# Side-chain choices for an antibody against an Imm33 domain

How can an antibody fit a surface where aromatic and aliphatic side chains lie among acidic, basic and amide groups? Covering nonpolar atoms is generally favorable, but taking water away from a charge has a cost. This site on the Imm33 domain-containing immunity protein from Actinomycetes poses that problem across strands, helices and loops.

Target sequence: MTQRPEYLEGAGGVIASRRILDGTARLAWAVRERSVNPQDNGWRFFSDADDDEYLNDASNLAVADFNTVARIEPAVIGIYSLPVGADLQLVRDGDRRRWVDNHTGAEVAL

Starting antibody Fv: VH: QVQLVQSGAEVKKPGASVKVSCKASGYTDTSQGINWMRQAPGQGLEWMGWIKLDNGKTTYADKFQGRVTFTLDTSISTAYMELSRLRSDDTAVYYCARDFSFVIKMLYYWGQGTLVTVSS VL: DVVMTQSPLSLPVTLGQPASISCRSSQSHWDSDGLTFLHWYLQKPGQSPQLLIYLVSLRASGVPDRFSGSGSGTDFTLKISRVEAEDVGVYYCMQVLNGLYTFGQGTKLEIK

Predicted structure:
């Protein structure tokens, strides 16, 4: 069994769709909001299956370690440092991942 | 800082309508919603409903369905609540509030309140 | 429909003494590891409500550590370890469930 490395020491907690955490859908959308406490790093992660109705039900969301999400979708490591207000779509082109800024429509340079 | 500023106090007669405005300034995310509450004198808070800022979708509490309408003017960052066929028991302070984030539904930013008095 | 029931509705407290307010939801929040949108607000005399505790137990920015929240399922509690004069006002629990926001009746805290 492969080791589960920590990607970012002390990265903090996030809120994520349960579909990401249980593996039933893929991470597709990342938003960084103001933190509500010191453990919350402000990142919110949503899947390609999540709609407004799903996200309005608290039972569909969970607090997770940032690095737990990073193990599932390593592309989140590259966006960790983006400021509050980030609103990004994860686009997959075969094996390639890129982040698109939902405000501008432009690819994010990382 | 997010700030919500509401329109001034109103005095109305039974059968009239009232329209209360709620103007947002500061940092805001258009994916959030504006919630409306009211509080009759000496009474508790009562949720009236919500309007989503990005698409204008509304949810009205059952008690107010058919008498209340929420609207937006995004060009001036202003939400409106209109209550029709007013009765004396609609006398209350009306509040707007926004969630802290679109994920965490908690009414974090509150307007100062608008007193609406309905009397003959 | 969800009903949120607070107890007590009136809470006279001696300065420096503890206070406890309970909130019961008619519909269960029980969830093994999900978010529970159960929040506490304080409305000081003449003011708008302000957030005090969110997600059952997390203090909002600037809220002193003498305030704490706890609970699960249908039963939730707000505690003040030592009441100060500035704590006077009406305390509300509020739940968001299925996109609907429901307040408790309020608990008026007074210094006796």
């Amino acid at each position: 069994m492969t080791q589960r490395p920590e990607y970012l020491e002390g990265a903090g907690g996030v809120i994520a769709s349960r579909r990401i955490l249980d593996g039933t859908a893929r991470l597709a959308w990342a938003v960084r909001e103001r933190s509500v406490n010191p453990q919350d790093n402000g990142w919110r992660f949503f899947s390609d299956a999540d709609d407004d109705e799903y996200l309005n039900d608290a039972s569909n969301l969970a607090v997770a370690d940032f690095n737990t999400v990073a193990r599932i979708e390593p592309a989140v490591i590259g966006i960790y440092s983006l400021p509050v207000g980030a609103d990004l779509q994860l686009v997959r082109d075969g094996d390639r991942r890129r982040w698109v800024d939902n405000h501008t429509g432009a690819e994010v340079a990382l | 800082q997010v700030q919500l500023v509401q329109s001034g106090a109103e005095v109305k007669k039974p059968g009239a309508s009232v329209k209360v405005s709620c103007k947002a300034s500061g940092y805001t995310d258009t994916s959030q919603g504006i919630n409306w509450m009211r509080q009759a004198p000496g009474q508790g808070l009562e949720w009236m409903g919500w309007i989503k800022l990005d698409n204008g979708k509304t949810t009205y509490a059952d008690k107010f369905q058919g008498r209340v309408t929420f609207t937006l003017d995004t060009s001036i960052s202003t939400a409106y609540m209109e209550l029709s066929r007013l009765r004396s028991d609609d006398t209350a302070v009306y509040y707007c509030a926004r969630d802290f984030s679109f994920v965490i539904k908690m009414l974090y930013y509150w307007g100062q309140g608008t007193l609406v008095t309905v009397s003959s | 429909d969800v009903v949120m029931t607070q107890s007590p509705l009136s809470l006279p407290v001696t300065l420096g003494q503890p206070a406890s307010i309970s909130c019961r939801s008619s519909q269960s929040h029980w969830d093994s590891d999900g978010l529970t949108f159960l929040h506490w607000y304080l409305q000081k005399p003449g003011q708008s409500p302000q957030l005090l505790i969110y997600l059952v137990s997390l203090r909002a920015s600037g809220v002193p550590d003498r305030f704490s929240g706890s609970g699960s399922g249908t039963d939730f509690t707000l505690k003040i370890s030592r009441v100060e004069a500035e704590d006077v006002g009406v305390y509300y629990c509020m739940q968001v469930l299925n996109g609907l926001y429901t307040f408790g009746q309020g608990t008026k805290l007074e210094i006796k």

All structures and outcomes here are computed by comparing predicted complexes, not measured. Numbering runs sequentially along each chain rather than following an antibody scheme. Each mutation is made on the working design, the best so far, and is carried forward only where stated.

## Heavy-chain S101→F

Heavy-chain S101, in CDR-H3, rests against target E33 and hydrogen-bonds to it. Should S101→F go into the affinity-maturation round?

Result: No; it is predicted to undermine binding. The variant cannot be placed reliably, so its contacts are unknown. Phenylalanine lacks the hydroxyl and may be too bulky here.

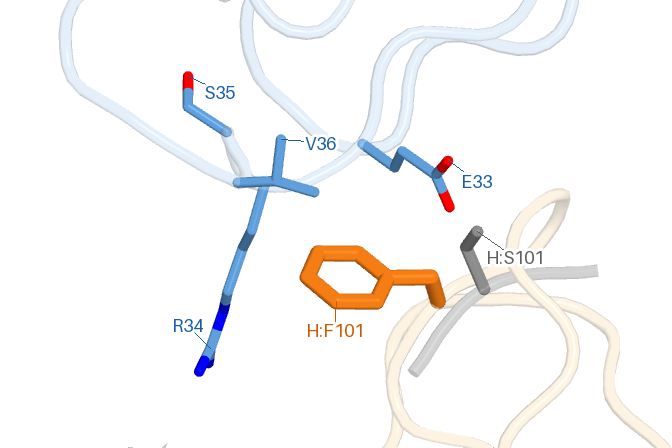
Heavy-chain S101→F is shown with the old side chain in gray, the new one in orange, and target E33, R34, S35 and V36 in blue. Dashes in these pictures mark polar contacts in a single prediction; some don't hold up in repeat predictions, and the text doesn't count them.

## Heavy-chain S31→R

Heavy-chain S31, in CDR-H1, makes no consistent contact with the target. Does S31→R reduce predicted affinity?

Result: No, predicted affinity increases greatly, and this becomes the working design. Arginine lies against target W29 and forms a salt bridge with target D87. Elsewhere, heavy-chain V103 gains contact with target E33, while heavy-chain F102 leaves target V31. The longer side chain probably helps by reaching surface that serine cannot.

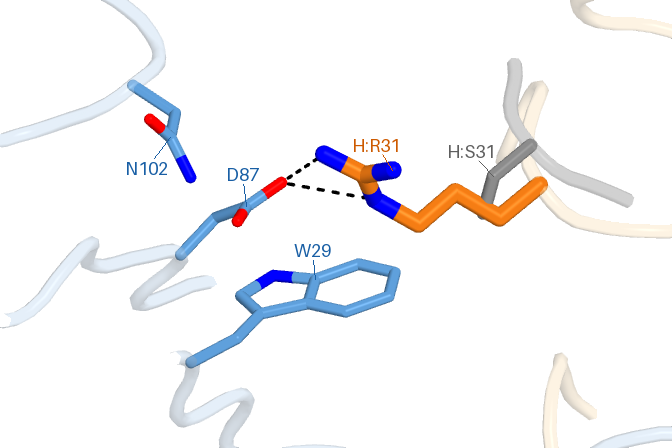
Heavy-chain S31→R is shown with target W29, D87 and N102.

## Heavy-chain S101→G

Glycine removes the heavy-chain S101 side chain, which touches and hydrogen-bonds to target E33. Is modelled binding weaker or stronger with S101→G?

Result: Much weaker, in the prediction. Glycine only grazes target E33, and heavy-chain V103 loses its contact there. Gains elsewhere, including heavy-chain I104 against target I15, do not compensate. Lost side-chain interactions and a more flexible loop may both contribute.

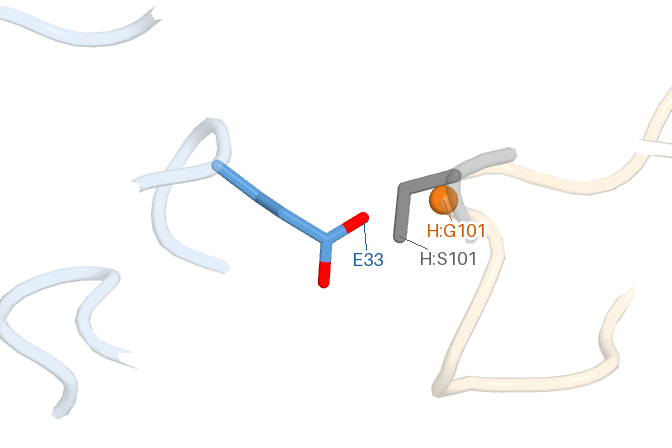
Heavy-chain S101→G is shown with target E33.

## Heavy-chain F102→R

Heavy-chain F102, in CDR-H3, nestles against target W29 and F46 and makes a backbone hydrogen bond to target E33. How does F102→R change predicted affinity?

Result: It is expected to lower it sharply. No dependable binding arrangement emerges. A charged, flexible side chain is probably a poor substitute for a ring on this aromatic patch.

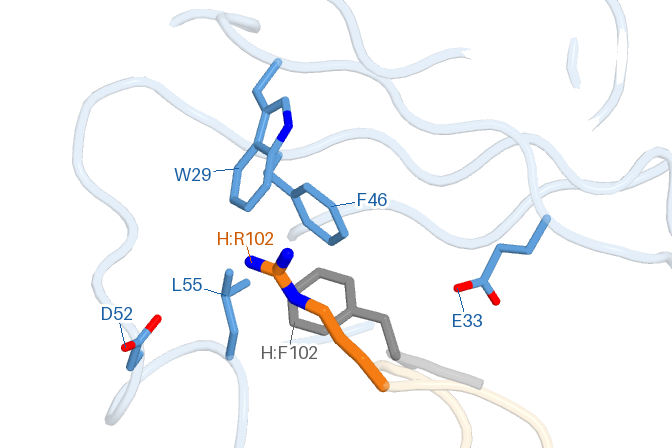
Heavy-chain F102→R is shown with target W29, E33, F46, D52 and L55.

## Heavy-chain F100→L

Heavy-chain F100, in CDR-H3, lies across target loop residues R34 and V36. Should F100→L go into the affinity-maturation round?

Result: No; computed binding suffers badly. Leucine only brushes those residues. Other contacts shift, with heavy-chain F102 meeting target V31 and heavy-chain V103 leaving target E33. A smaller, branched side chain apparently cannot cover the loop as the ring does.

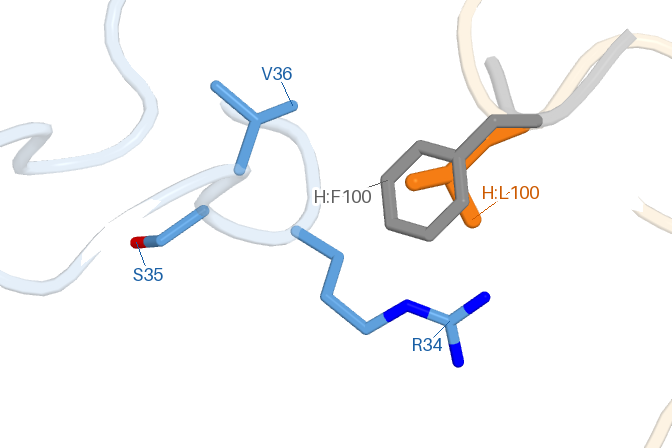
Heavy-chain F100→L is shown with target R34, S35 and V36.

## Heavy-chain F100→M

Methionine puts a flexible, nonpolar chain where heavy-chain F100 meets target R34 and V36. Does F100→M reduce predicted affinity?

Result: Yes, predicted affinity falls steeply. Methionine keeps those contacts, but heavy-chain S101 and V103 no longer press against target E33. Taken with leucine, this suggests that nonpolar character is insufficient, and that the ring helps position neighboring CDR-H3 residues.

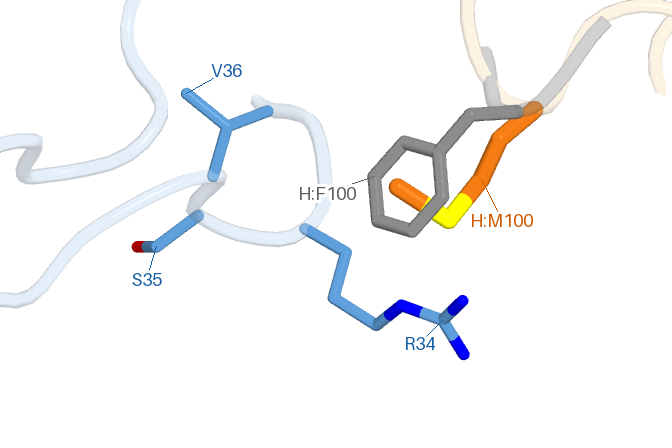
Heavy-chain F100→M is shown with target R34, S35 and V36.

## Heavy-chain S101→A

Heavy-chain S101 offers target E33 both close contact and a hydrogen bond. Is modelled binding weaker or stronger with S101→A?

Result: Weaker, as modelled. Alanine still touches target E33 but loses the hydrogen bond. The penalty is milder than with glycine, suggesting that a small side chain is useful and its hydroxyl adds more.

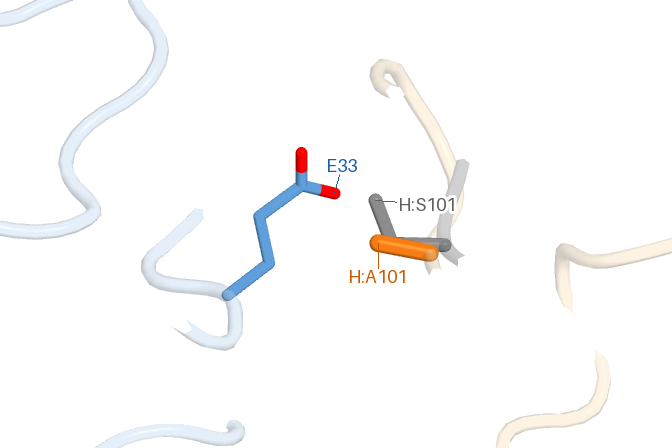
Heavy-chain S101→A is shown with target E33.

## Heavy-chain R31→M

Heavy-chain R31 leans on target W29 and pairs its charge with target D87. How does R31→M change predicted affinity?

Result: It is expected to leave it about unchanged, so arginine stays. Methionine contacts target V31 instead and forms no salt bridge. Reaching this area may matter more than carrying a charge.

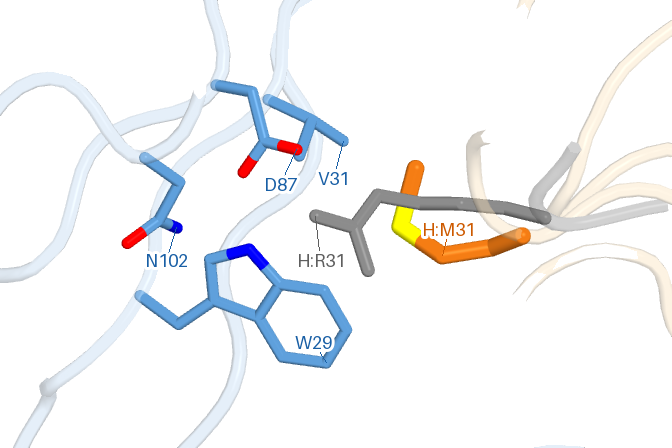
Heavy-chain R31→M is shown with target W29, V31, D87 and N102.

## Light-chain N98→K

Light-chain N98, in CDR-L3, makes glancing contact with target N56 and D57. Should N98→K go into the affinity-maturation round?

Result: Yes; it is predicted to boost binding and joins the working design. Lysine settles against target D57. Its length and positive charge plausibly suit this acidic neighbor, although no salt bridge appears.

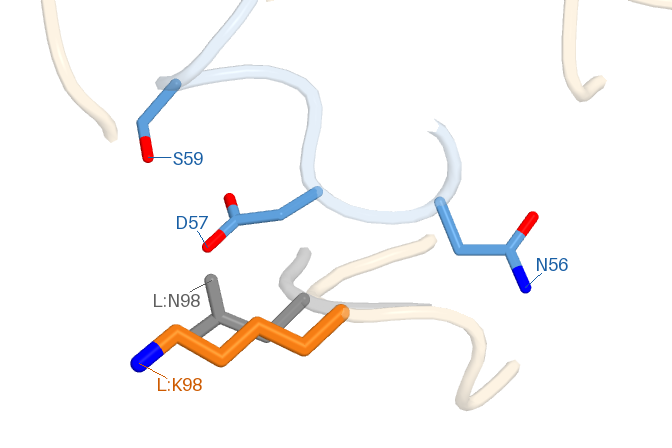
Light-chain N98→K is shown with target N56, D57 and S59.

## Light-chain L35→F

Light-chain L35, in CDR-L1, sits against target strand residues I15 and L61. Does L35→F reduce predicted affinity?

Result: Yes, predicted affinity decreases. Phenylalanine retains those neighbors and adds target V63, so the contacts do not explain the decline. The rigid ring may fit less comfortably than leucine.

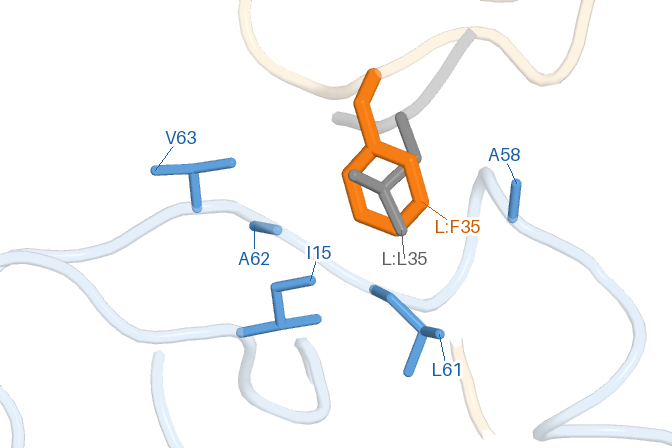
Light-chain L35→F is shown with target I15, A58, L61, A62 and V63.

## Heavy-chain I104→A

Heavy-chain I104, in CDR-H3, makes nonpolar contact with target V36. Is modelled binding weaker or stronger with I104→A?

Result: Far weaker, by computation. The antibody's position on the target becomes uncertain. Alanine probably leaves empty space where isoleucine supplies hydrophobic bulk.

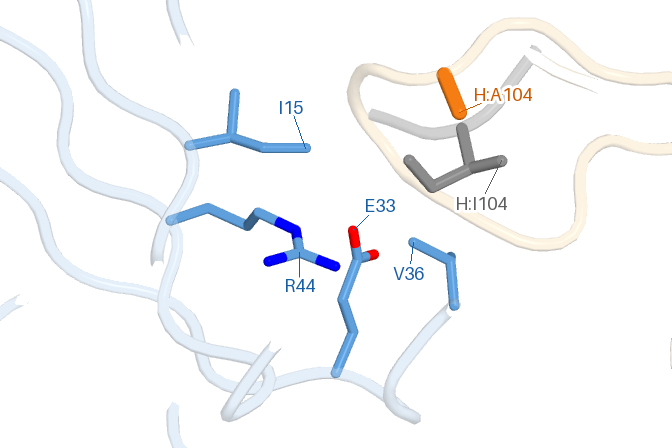
Heavy-chain I104→A is shown with target I15, E33, V36 and R44.

## Light-chain F37→Y

Light-chain F37, in CDR-L1, rests on A58 in a target helix. How does F37→Y change predicted affinity?

Result: It is expected to lower it greatly. Tyrosine still touches target A58, so the contacts offer no explanation. One possibility is that the added hydroxyl loses its surrounding water without finding a partner.

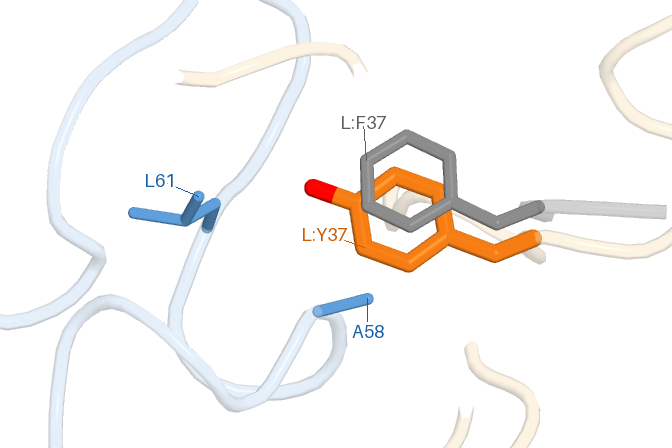
Light-chain F37→Y is shown with target A58 and L61.

## Light-chain D31→S

Light-chain D31, in CDR-L1, forms a salt bridge with target R18 in the starting complex but has no persistent target contact in the working design. Should D31→S go into the affinity-maturation round?

Result: Yes; computed binding improves, and the working design takes serine. It hydrogen-bonds to target R18, while heavy-chain N55 gains a hydrogen bond to target D52. A small, neutral group may approach the arginine more easily beside the acidic light-chain D33.

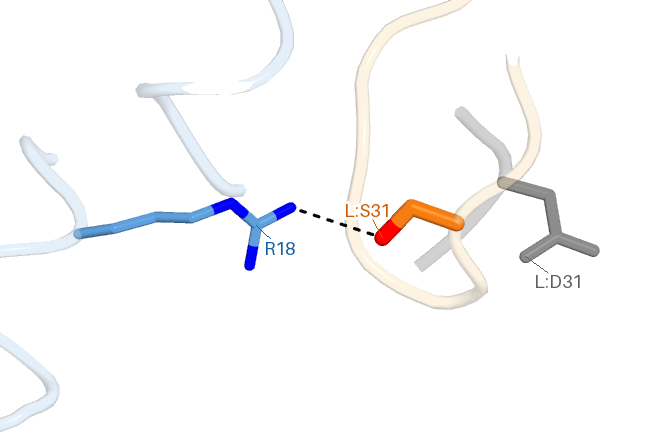
Light-chain D31→S is shown with target R18.

## Heavy-chain R31→K

Heavy-chain R31 still contacts target W29 and forms a salt bridge with target D87. Does R31→K reduce predicted affinity?

Result: No, predicted affinity holds roughly steady, and arginine stays. Lysine preserves those interactions and also touches target V31. As with methionine, this suggests that several long side chains can serve here.

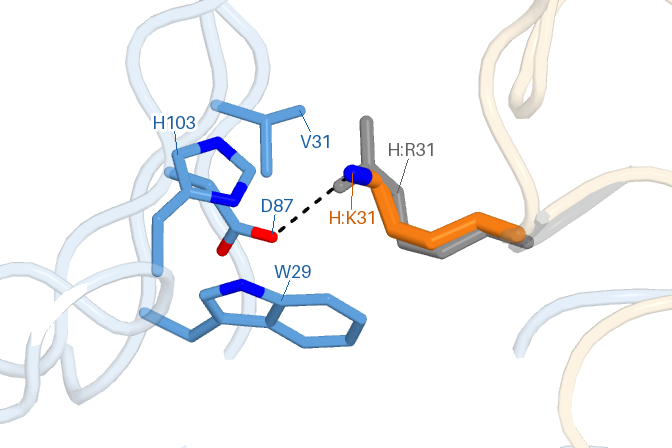
Heavy-chain R31→K is shown with target W29, V31, D87 and H103.

## Heavy-chain I104→N

Asparagine places an amide where heavy-chain I104 meets target V36. Is modelled binding weaker or stronger with I104→N?

Result: Much weaker, as predicted, with no trustworthy placement from which to read contacts. Asparagine is closer to isoleucine in size than alanine is, so the position probably needs nonpolar character as well as volume.

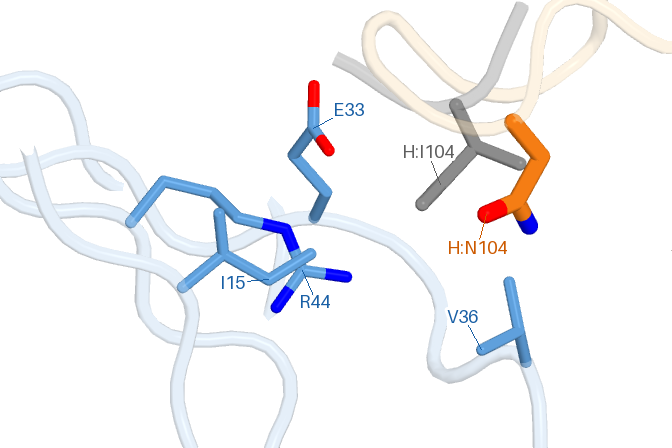
Heavy-chain I104→N is overlaid on the working design's pose, with target I15, E33, V36 and R44.

## Heavy-chain L107→Y

Heavy-chain L107, in CDR-H3, has no sustained contact with the target. How does L107→Y change predicted affinity?

Result: It is expected to lower it. Tyrosine finds no lasting target partner either, while heavy-chain W50 loses contact with target N56 and heavy-chain N55 loses its hydrogen bond to target D52. The effect is probably indirect, perhaps through shifted antibody loops.

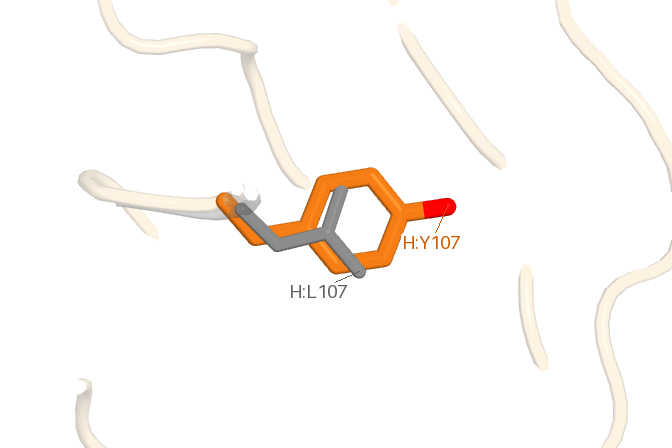
Heavy-chain L107→Y is shown with no target residue near enough to draw.

## The best design and what this target wants

The best design combines heavy-chain S31→R with light-chain N98→K and D31→S. It is predicted to bind far better than the starting antibody, and its interface is modelled with confidence.

Final sequence: VH: QVQLVQSGAEVKKPGASVKVSCKASGYTDTRQGINWMRQAPGQGLEWMGWIKLDNGKTTYADKFQGRVTFTLDTSISTAYMELSRLRSDDTAVYYCARDFSFVIKMLYYWGQGTLVTVSS VL: DVVMTQSPLSLPVTLGQPASISCRSSQSHWSSDGLTFLHWYLQKPGQSPQLLIYLVSLRASGVPDRFSGSGSGTDFTLKISRVEAEDVGVYYCMQVLKGLYTFGQGTKLEIK

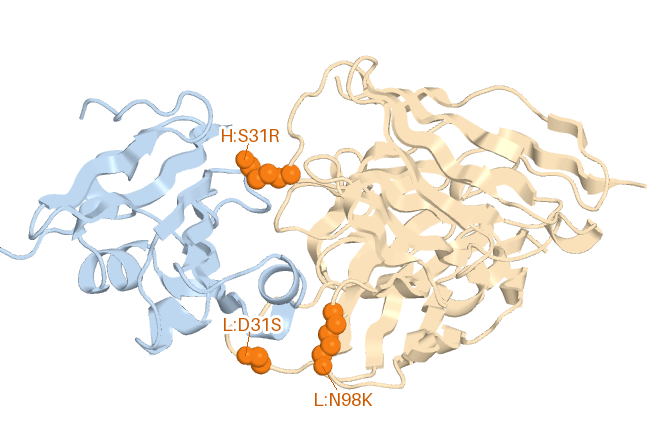
The whole complex shows the target in pale blue and the antibody in pale orange, with the mutated side chains as orange spheres.

The predictions favor an interface built around CDR-H3. Heavy-chain F100 supplies a ring along target R34 to V36, and heavy-chain F102 supplies another against target W29, F46 and L55. Between them, heavy-chain S101 offers a small hydroxyl-bearing side chain to target E33. Heavy-chain I104 provides nonpolar bulk against target V36.

Around this core, the predictions favor a long side chain at heavy-chain 31, where arginine, lysine and methionine fare similarly. In the light chain, they favor lysine at 98 beside target D57, serine at 31 beside target R18, leucine at 35 against target I15, and phenylalanine at 37 against target A58.

They argue against replacing the core rings, changing heavy-chain S101 to glycine, alanine or phenylalanine, and making heavy-chain 104 small or polar. They also disfavor a hydroxyl on the ring at light-chain 37, and the larger aromatic replacements at light-chain 35 and heavy-chain 107.